Client: The site on my target, a DUF3349 domain-containing protein from Actinomycetes, has a tryptophan set among helical alanines. My binder is a nanobody, and both chains are numbered sequentially.

Target: MPTVPALEPQWLRETLAQVRAAYPGGIPDGDLDVVLAALWEGCSDRNFALVVETLTGVDRHVAYGVHVVAAARTASRERQRVAWVHAALAEHGWDPDAP

Starting binder: DVQLQESGGGLVQAGGSLRLSCAASGSISNLPIMGWWRQAPGKEREFVARITPGGGTKLADSVKGRFTISIDSAENTLALQMNRLKPEDTAVYYCFAYNFERYWGQGTQVTVSS

Folding the sequences together gives this model.
């Protein structure tokens, strides 16, 4: 069923709305990996795979096995860029670690 | 590393106001997220407010409408304006910064008497 917004978890809809608000012209090609790494920081691996599937169209089971590892590596290598993505998302209600 | 120092705490009667300040060792404009937490005796540290350089703010429900968080770029300080204070606002207030790692100040005591 193509209209499944009521079946998507609310946290996923909110996260995607925050990403779209932070990147209204779309995520620049060179920034996708850092945006995914920033979102990985606040997600379980399973939830992160859903985020990847929704943003990219990659099957969630492939994302689980591949994109989780890639996100963790990017988060380690691109710490400053990830922190600024967190700030951009926070401008739009994302809670990076409310505590 | 970022060093944070709070000031402005004290004793105030219920209904009164206080303004807390937090000085940072580096430029505040280079800190992606700053904020305030508080800890009452015998309780866990709890979120109060946060701000980003773009001006986006979030406040805890318990302080919305009474507290305002702001950055003073000229003074390189983070501020928390606390109005209509209640005895339940009594706590040690900690300045907080995030730049991939978390940095905390030493805390400043706020005591609100009946």
């Amino acid at each position: 069923m193509p209209t499944v917004p009521a079946l998507e978890p609310q946290w996923l809809r909110e996260t995607l709305a925050q990403v779209r608000a932070a990147y209204p012209g779309g995520i620049p090609d060179g920034d996708l990996d850092v945006v995914l790494a920033a979102l990985w920081e606040g997600c379980s691996d399973r939830n992160f795979a859903l985020v990847v599937e929704t943003l990219t169209g990659v099957d969630r089971h492939v994302a689980y096995g591949v994109h989780v590892v890639a996100a963790a590596r990017t988060a380690s290598r691109e710490r400053q860029r990830v922190a600024w993505v967190h700030a951009a998302l926070a401008e739009h209600g994302w809670d990076p670690d409310a505590p | 590393d970022v060093q944070l120092q709070e000031s402005g705490g004290g004793l105030v009667q219920a209904g009164g106001s206080l303004r807390l300040s937090c000085a940072a060792s580096g430029s505040i404009s280079n800190l992606p997220i700053m904020g305030w937490w508080r800890q009452a005796p015998g309780k866990e540290r709890e979120f109060v407010a946060r701000i980003t350089p773009g001006g986006g703010t979030k406040l805890a429900d318990s302080v919305k409408g009474r507290f305002t968080i702001s950055i003073d770029s000229a003074e390189n300080t983070l501020a928390l304006q606390m109005n209509r204070l209640k005895p339940e606002d009594t706590a040690v207030y900690y300045c907080f910064a995030y730049n991939f790692e978390r940095y905390w100040g030493q805390g400043t005591q706020v005591t609100v008497s009946s």

Consultant: That is the target's W84, on a helical stretch running from R79 to E91, followed by a loop bearing D95, P96 and D97. Every structure and outcome here is a computed prediction, not a laboratory measurement. Each round is compared with the best design so far, the parent sequence.

Client: Suppose someone swaps in N30R/G56V/F100S. Is that an upgrade?

Consultant: Yes, a predicted upgrade, and it becomes the parent sequence. In CDR2, V56 rests against the target's E91, where glycine offered a backbone hydrogen bond. In CDR3, S100 keeps phenylalanine's contact with the target's R79 and adds a backbone hydrogen bond to it. Position 30 in CDR1 only grazes the target's W84 either way. No single change can take the credit.

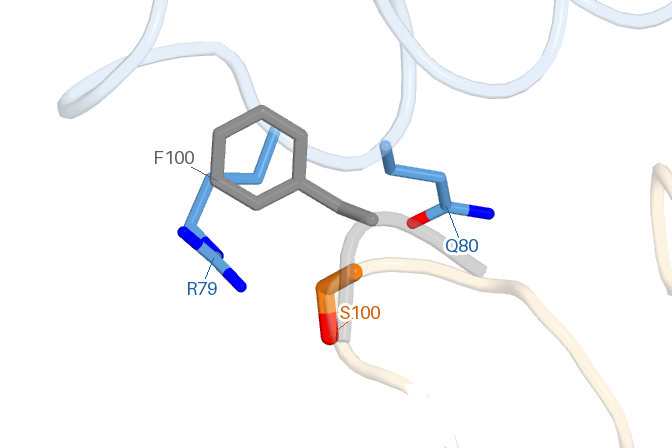
F100S beside the target's R79 and Q80, with the old side chain gray, the new one orange and target residues blue. These views use one predicted model apiece and draw its polar contacts as dashes; the text goes by what most predictions agree on, which may be fewer bonds.

Client: Does the Y98L variant bind more tightly or more loosely?

Consultant: Far more loosely, by prediction. This CDR3 tyrosine lies against the target's A83 and H86 and hydrogen-bonds to the histidine. Leucine has neither ring nor hydroxyl, which may explain why the variant finds no reliable placement.

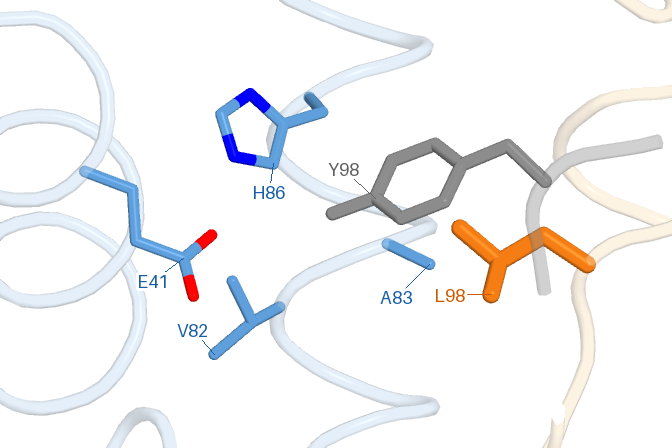
Y98L with the target's V82, A83 and H86.

Client: Hypothetically, would P32F/P53N/K58N make binding worse or better?

Consultant: Much worse in the model, with no trustworthy docking. The binder's P32 sits against the target's A83 and W84, P53 against W84, and K58 forms a salt bridge with the target's D95. Added bulk, added polarity or lost charge could each be responsible.

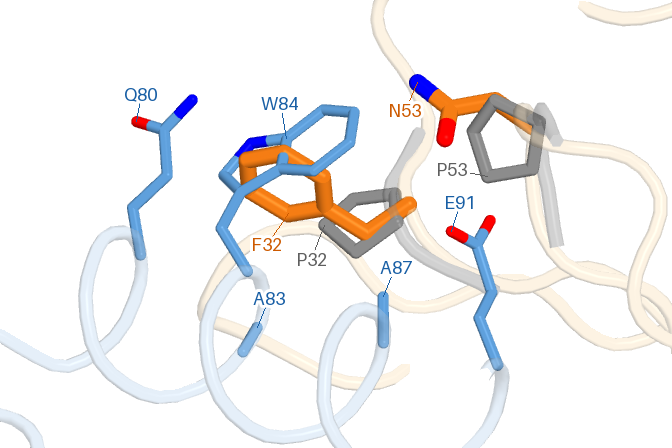
P32F/P53N near the target's A83, W84 and A87.

Client: Is I33L an upgrade?

Consultant: No, a large predicted downgrade, and the binding geometry becomes uncertain. I33 in CDR1 leans on the target's A87. Leucine is equally large and greasy but branches farther from the backbone, so shape probably matters against that small alanine.

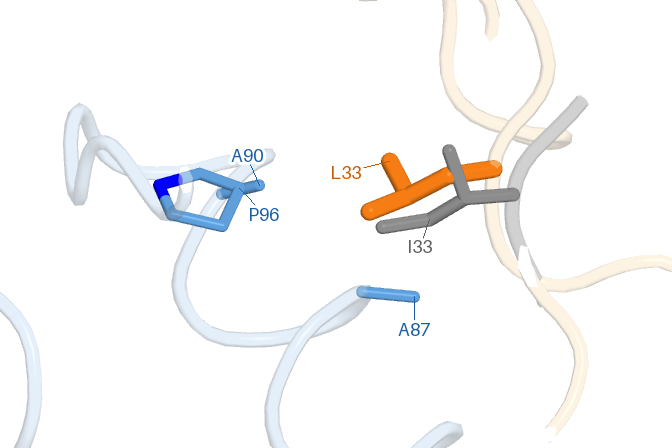
I33L with the target's A87, A90 and P96.

Client: How does K58I look for binding?

Consultant: Poor; computed binding deteriorates sharply and no clear arrangement emerges. Isoleucine cannot replace this CDR2 lysine's salt bridge to the target's D95, suggesting that the acidic loop favors a positive partner.

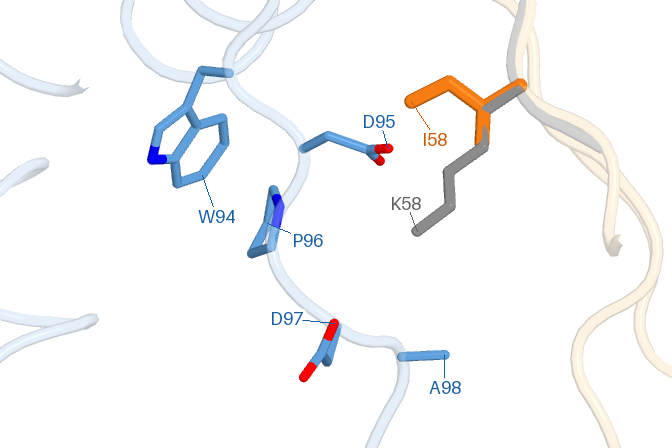
K58I beside the target's D95, P96 and D97.

Client: Is binding lost with T52S?

Consultant: Yes, predicted binding declines steeply, leaving no dependable complex. T52 in CDR2 both hydrogen-bonds to and presses against the target's E91. Serine retains the hydroxyl, so the missing methyl probably helps fill the space or orient that bond.

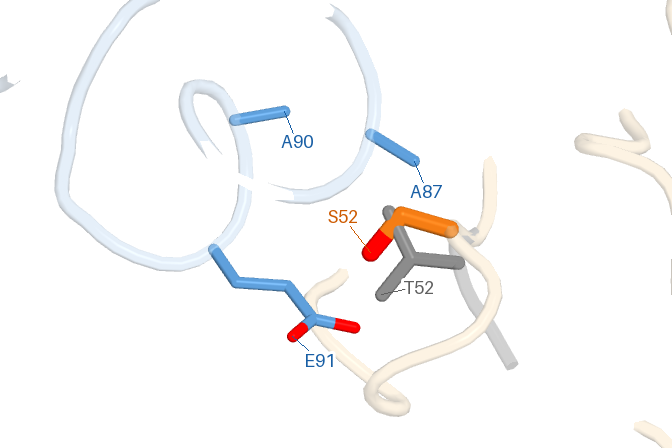
T52S with the target's A87, A90 and E91.

Client: Suppose we swap in S29N. Would that help?

Consultant: No, the prediction is more of a wash, so serine stays. Both small polar residues merely brush the target's W84 from the edge of CDR1.

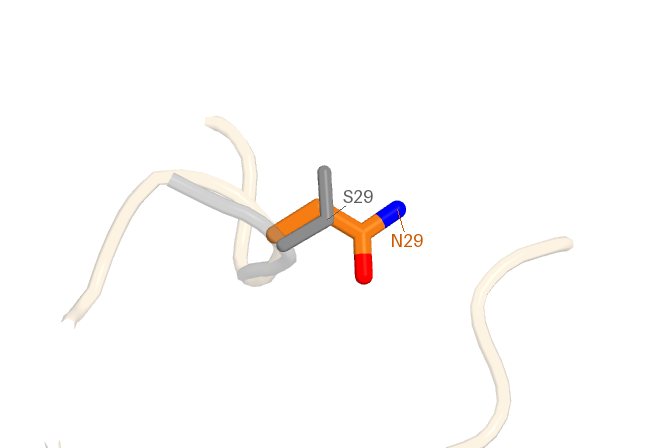
S29N, with no target residue close enough to be drawn.

Client: Is the Y98F/N99P variant tighter or looser?

Consultant: Looser, in the prediction, and its placement is doubtful. Phenylalanine keeps the ring but cannot make tyrosine's hydrogen bond to the target's H86. Proline replaces an asparagine lying against the target's Q80 and constrains the CDR3 backbone. Either could contribute.

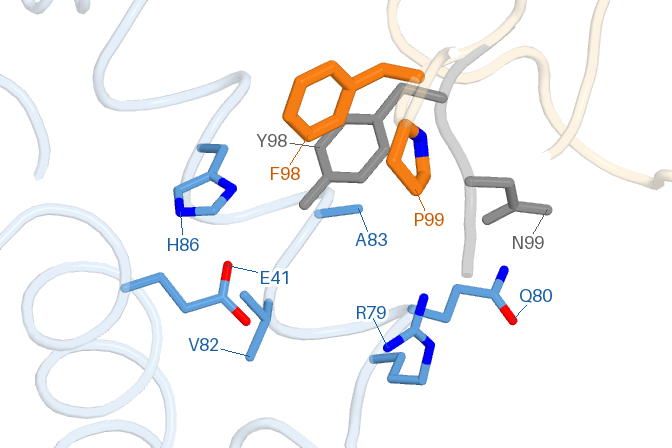
Y98F/N99P with the target's Q80, A83 and H86.

Client: Would R30D/N99D make things worse or better?

Consultant: Far worse, as modelled, with no settled pose. The binder's R30 skims the target's W84, and N99 contacts its Q80. Two new negative charges may be unwelcome at a site already carrying several acids, though their effects cannot be separated.

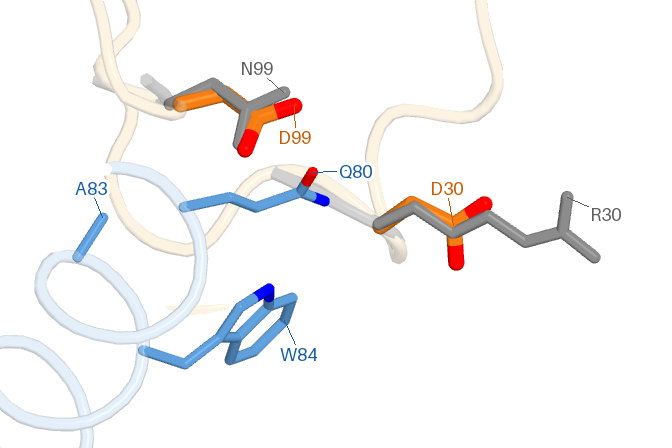
R30D/N99D near the target's Q80, A83 and W84.

Client: Is N99A an upgrade?

Consultant: Yes, a computed upgrade, and the new parent sequence. Asparagine lay against the target's Q80, whereas alanine only lightly touches R79, Q80 and A83. The binder's neighboring S100 now contacts Q80 and gains a backbone hydrogen bond to it. The smaller side chain may let CDR3 settle closer.

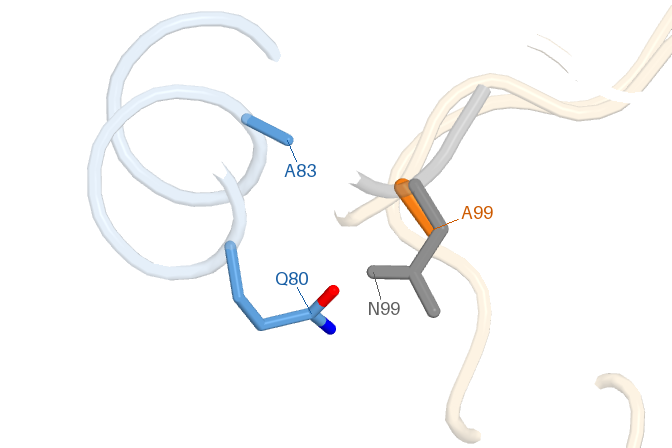
N99A with the target's Q80 and A83.

Client: How does K58D look?

Consultant: Poor; expected binding falls a long way, and the docking is unresolved. The lysine both touches and pairs with the target's D95. Aspartate would set acid against acid, which, alongside K58I, points to a need for positive charge.

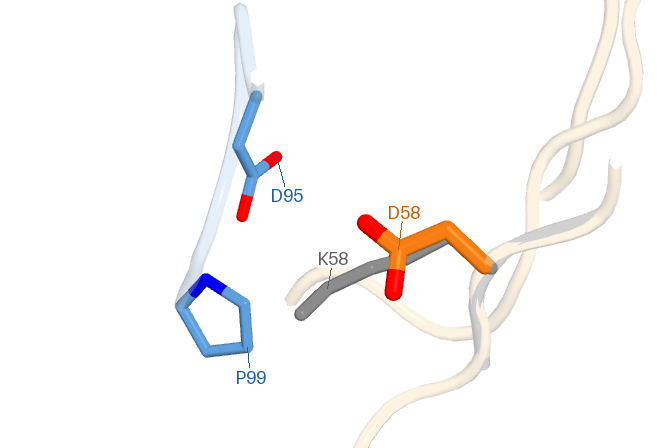
K58D with the target's D95 and P99.

Client: Is binding lost with S29R?

Consultant: No, the model shows a gain, and the change joins the parent sequence. Like serine, arginine only grazes the target's W84. The new contacts are elsewhere: the binder's R50 hydrogen-bonds to the target's P96 backbone, while K58 hydrogen-bonds to the D95 backbone and forms a salt bridge with D97. Position 29's own contacts do not explain this.

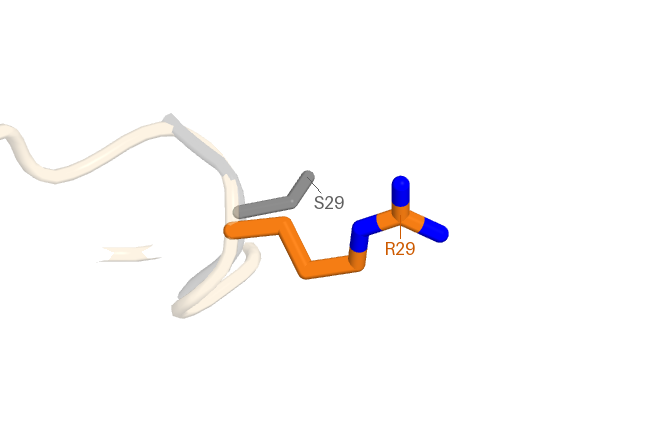
S29R, with no target residue near enough to appear.

Client: Suppose L31I/P53A goes in. An upgrade?

Consultant: Yes, a predicted upgrade, carried forward. Position 31 still just brushes the target's W84, and A53 sits against it as proline did. The binder's I33 and R50 now rest on the target's P96, and framework W37 on D97. Hydrogen bonds disappear from the binder's R50, G54 and K58 to the target's P96, E91 and D95, respectively. Closer packing plausibly outweighs them, but neither change is tested alone.

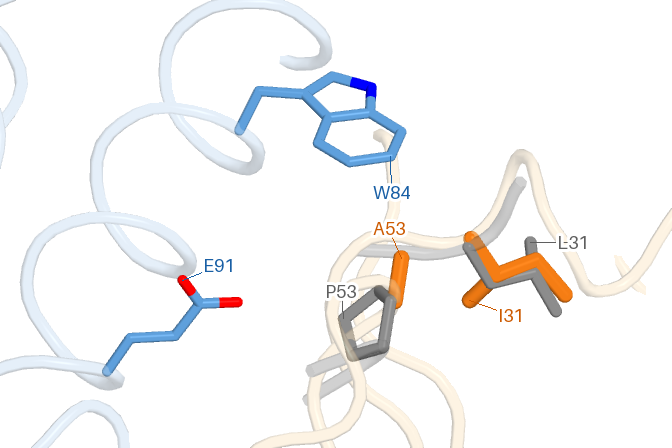
L31I/P53A with the target's W84 and E91.

Client: Does Y98Q bind more tightly or more loosely?

Consultant: Much more loosely, by prediction, without a credible pose. Glutamine can form hydrogen bonds but lacks the flat ring that tyrosine lays on the target's A83 and H86. Polarity alone seems insufficient.

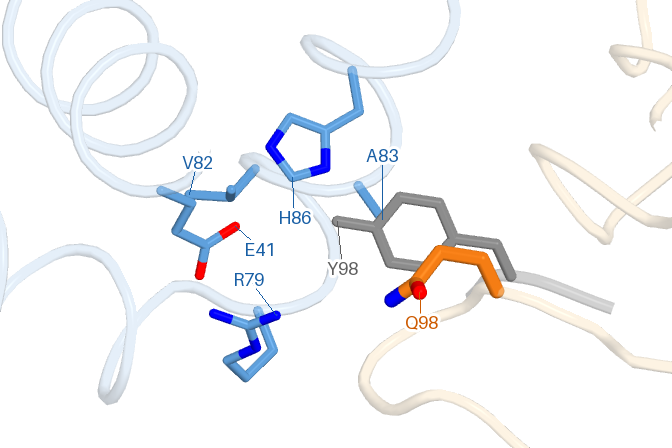
Y98Q with the target's V82, A83 and H86.

Client: Hypothetically, is I33V/V56R/A99N worse or better?

Consultant: Far worse in the model, and the binder's position is unclear. Valine shortens the side chain touching the target's A87 and P96, arginine replaces a compact contact with its E91, and asparagine undoes the helpful N99A. Any charge attraction to E91 fails to rescue the combination.

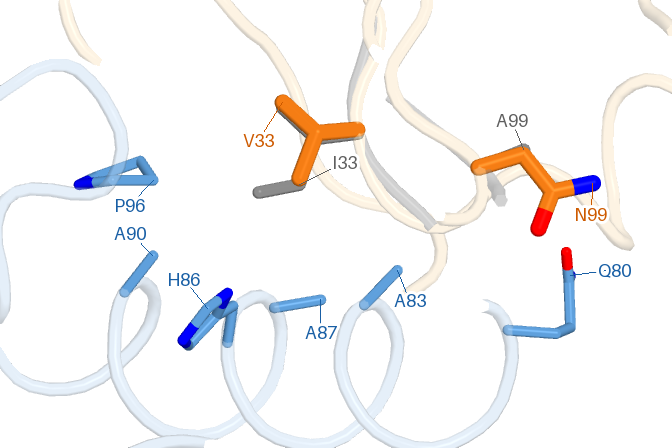
I33V/A99N near the target's Q80, A87 and P96.

Client: Is P32Y/V56N an upgrade?

Consultant: No, a severe computed downgrade, with no convincing fit. Tyrosine may crowd the target's A83 and W84, where proline nestles, while asparagine replaces valine's nonpolar contact with the target's E91. The blame could lie with either.

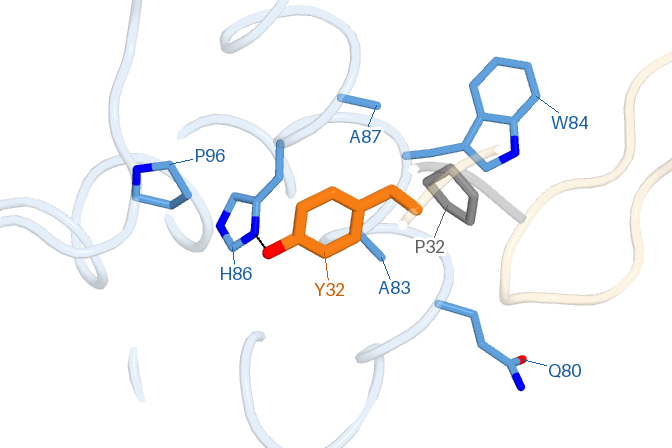
P32Y with the target's A83, W84 and A87.

Client: How does E101D look?

Consultant: Unremarkable, with predicted binding about unchanged, so glutamate stays. This CDR3 residue forms a salt bridge with the target's R79 in the starting design but by now scarcely reaches it. The shorter aspartate makes no consistent contact, apparently at little cost.

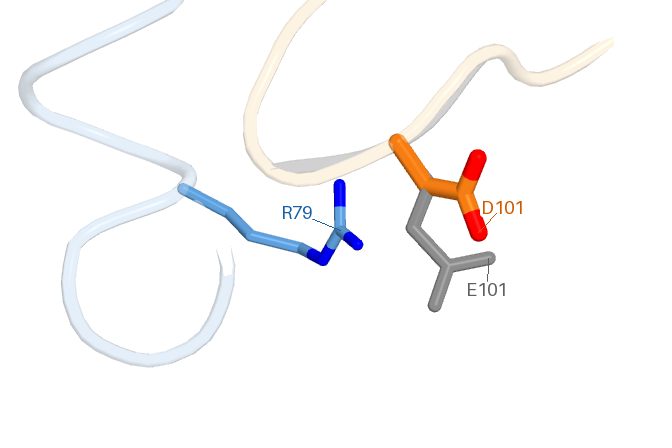
E101D with the target's R79.

Client: Which design comes out best overall?

Consultant: The one carrying S29R/N30R/L31I/P53A/G56V/N99A/F100S. It is predicted to bind far better than the start, with a confidently modelled interface.

Final binder: DVQLQESGGGLVQAGGSLRLSCAASGSIRRIPIMGWWRQAPGKEREFVARITAGGVTKLADSVKGRFTISIDSAENTLALQMNRLKPEDTAVYYCFAYASERYWGQGTQVTVSS

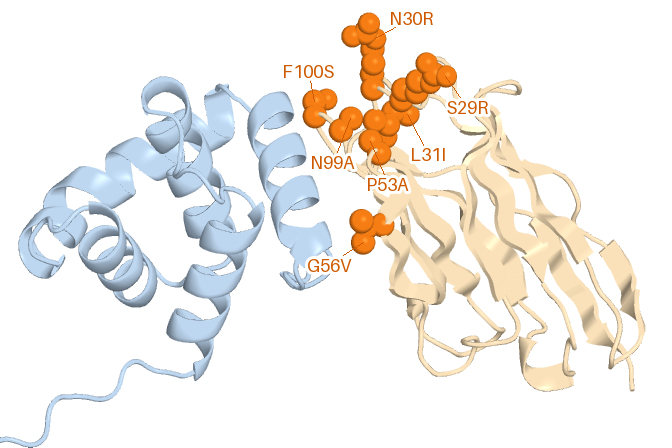
The final complex, with the target pale blue, the binder pale orange and side chains that differ from the start as orange spheres.

Client: So what does this target want from a binder?

Consultant: The predictions favor a close fit along the helix: tyrosine at binder position 98 against the target's A83 and H86, isoleucine at 33 against A87 and P96, and threonine at 52 against E91. Even similar replacements fare badly at 33 and 52. Alanine at 99 appears to help the backbone of S100 reach the target's R79 and Q80.

Compact residues accompany the best design, with P32 and A53 on the target's W84 and V56 on its E91, though that evidence comes from combined changes.

Toward the target's acidic loop, the predictions favor positive residues. The binder's R50 pairs with D97, and R102 hydrogen-bonds to the P96 backbone. Lysine at 58 is preferred too, although it is not among the final design's main contacts. Arginine at 29 helps for unclear reasons.

They argue against making 58 neutral or acidic, replacing Y98, or altering the branching at 33 and 52, and, more tentatively, against large aromatics at 32 or acids at 30 and 99.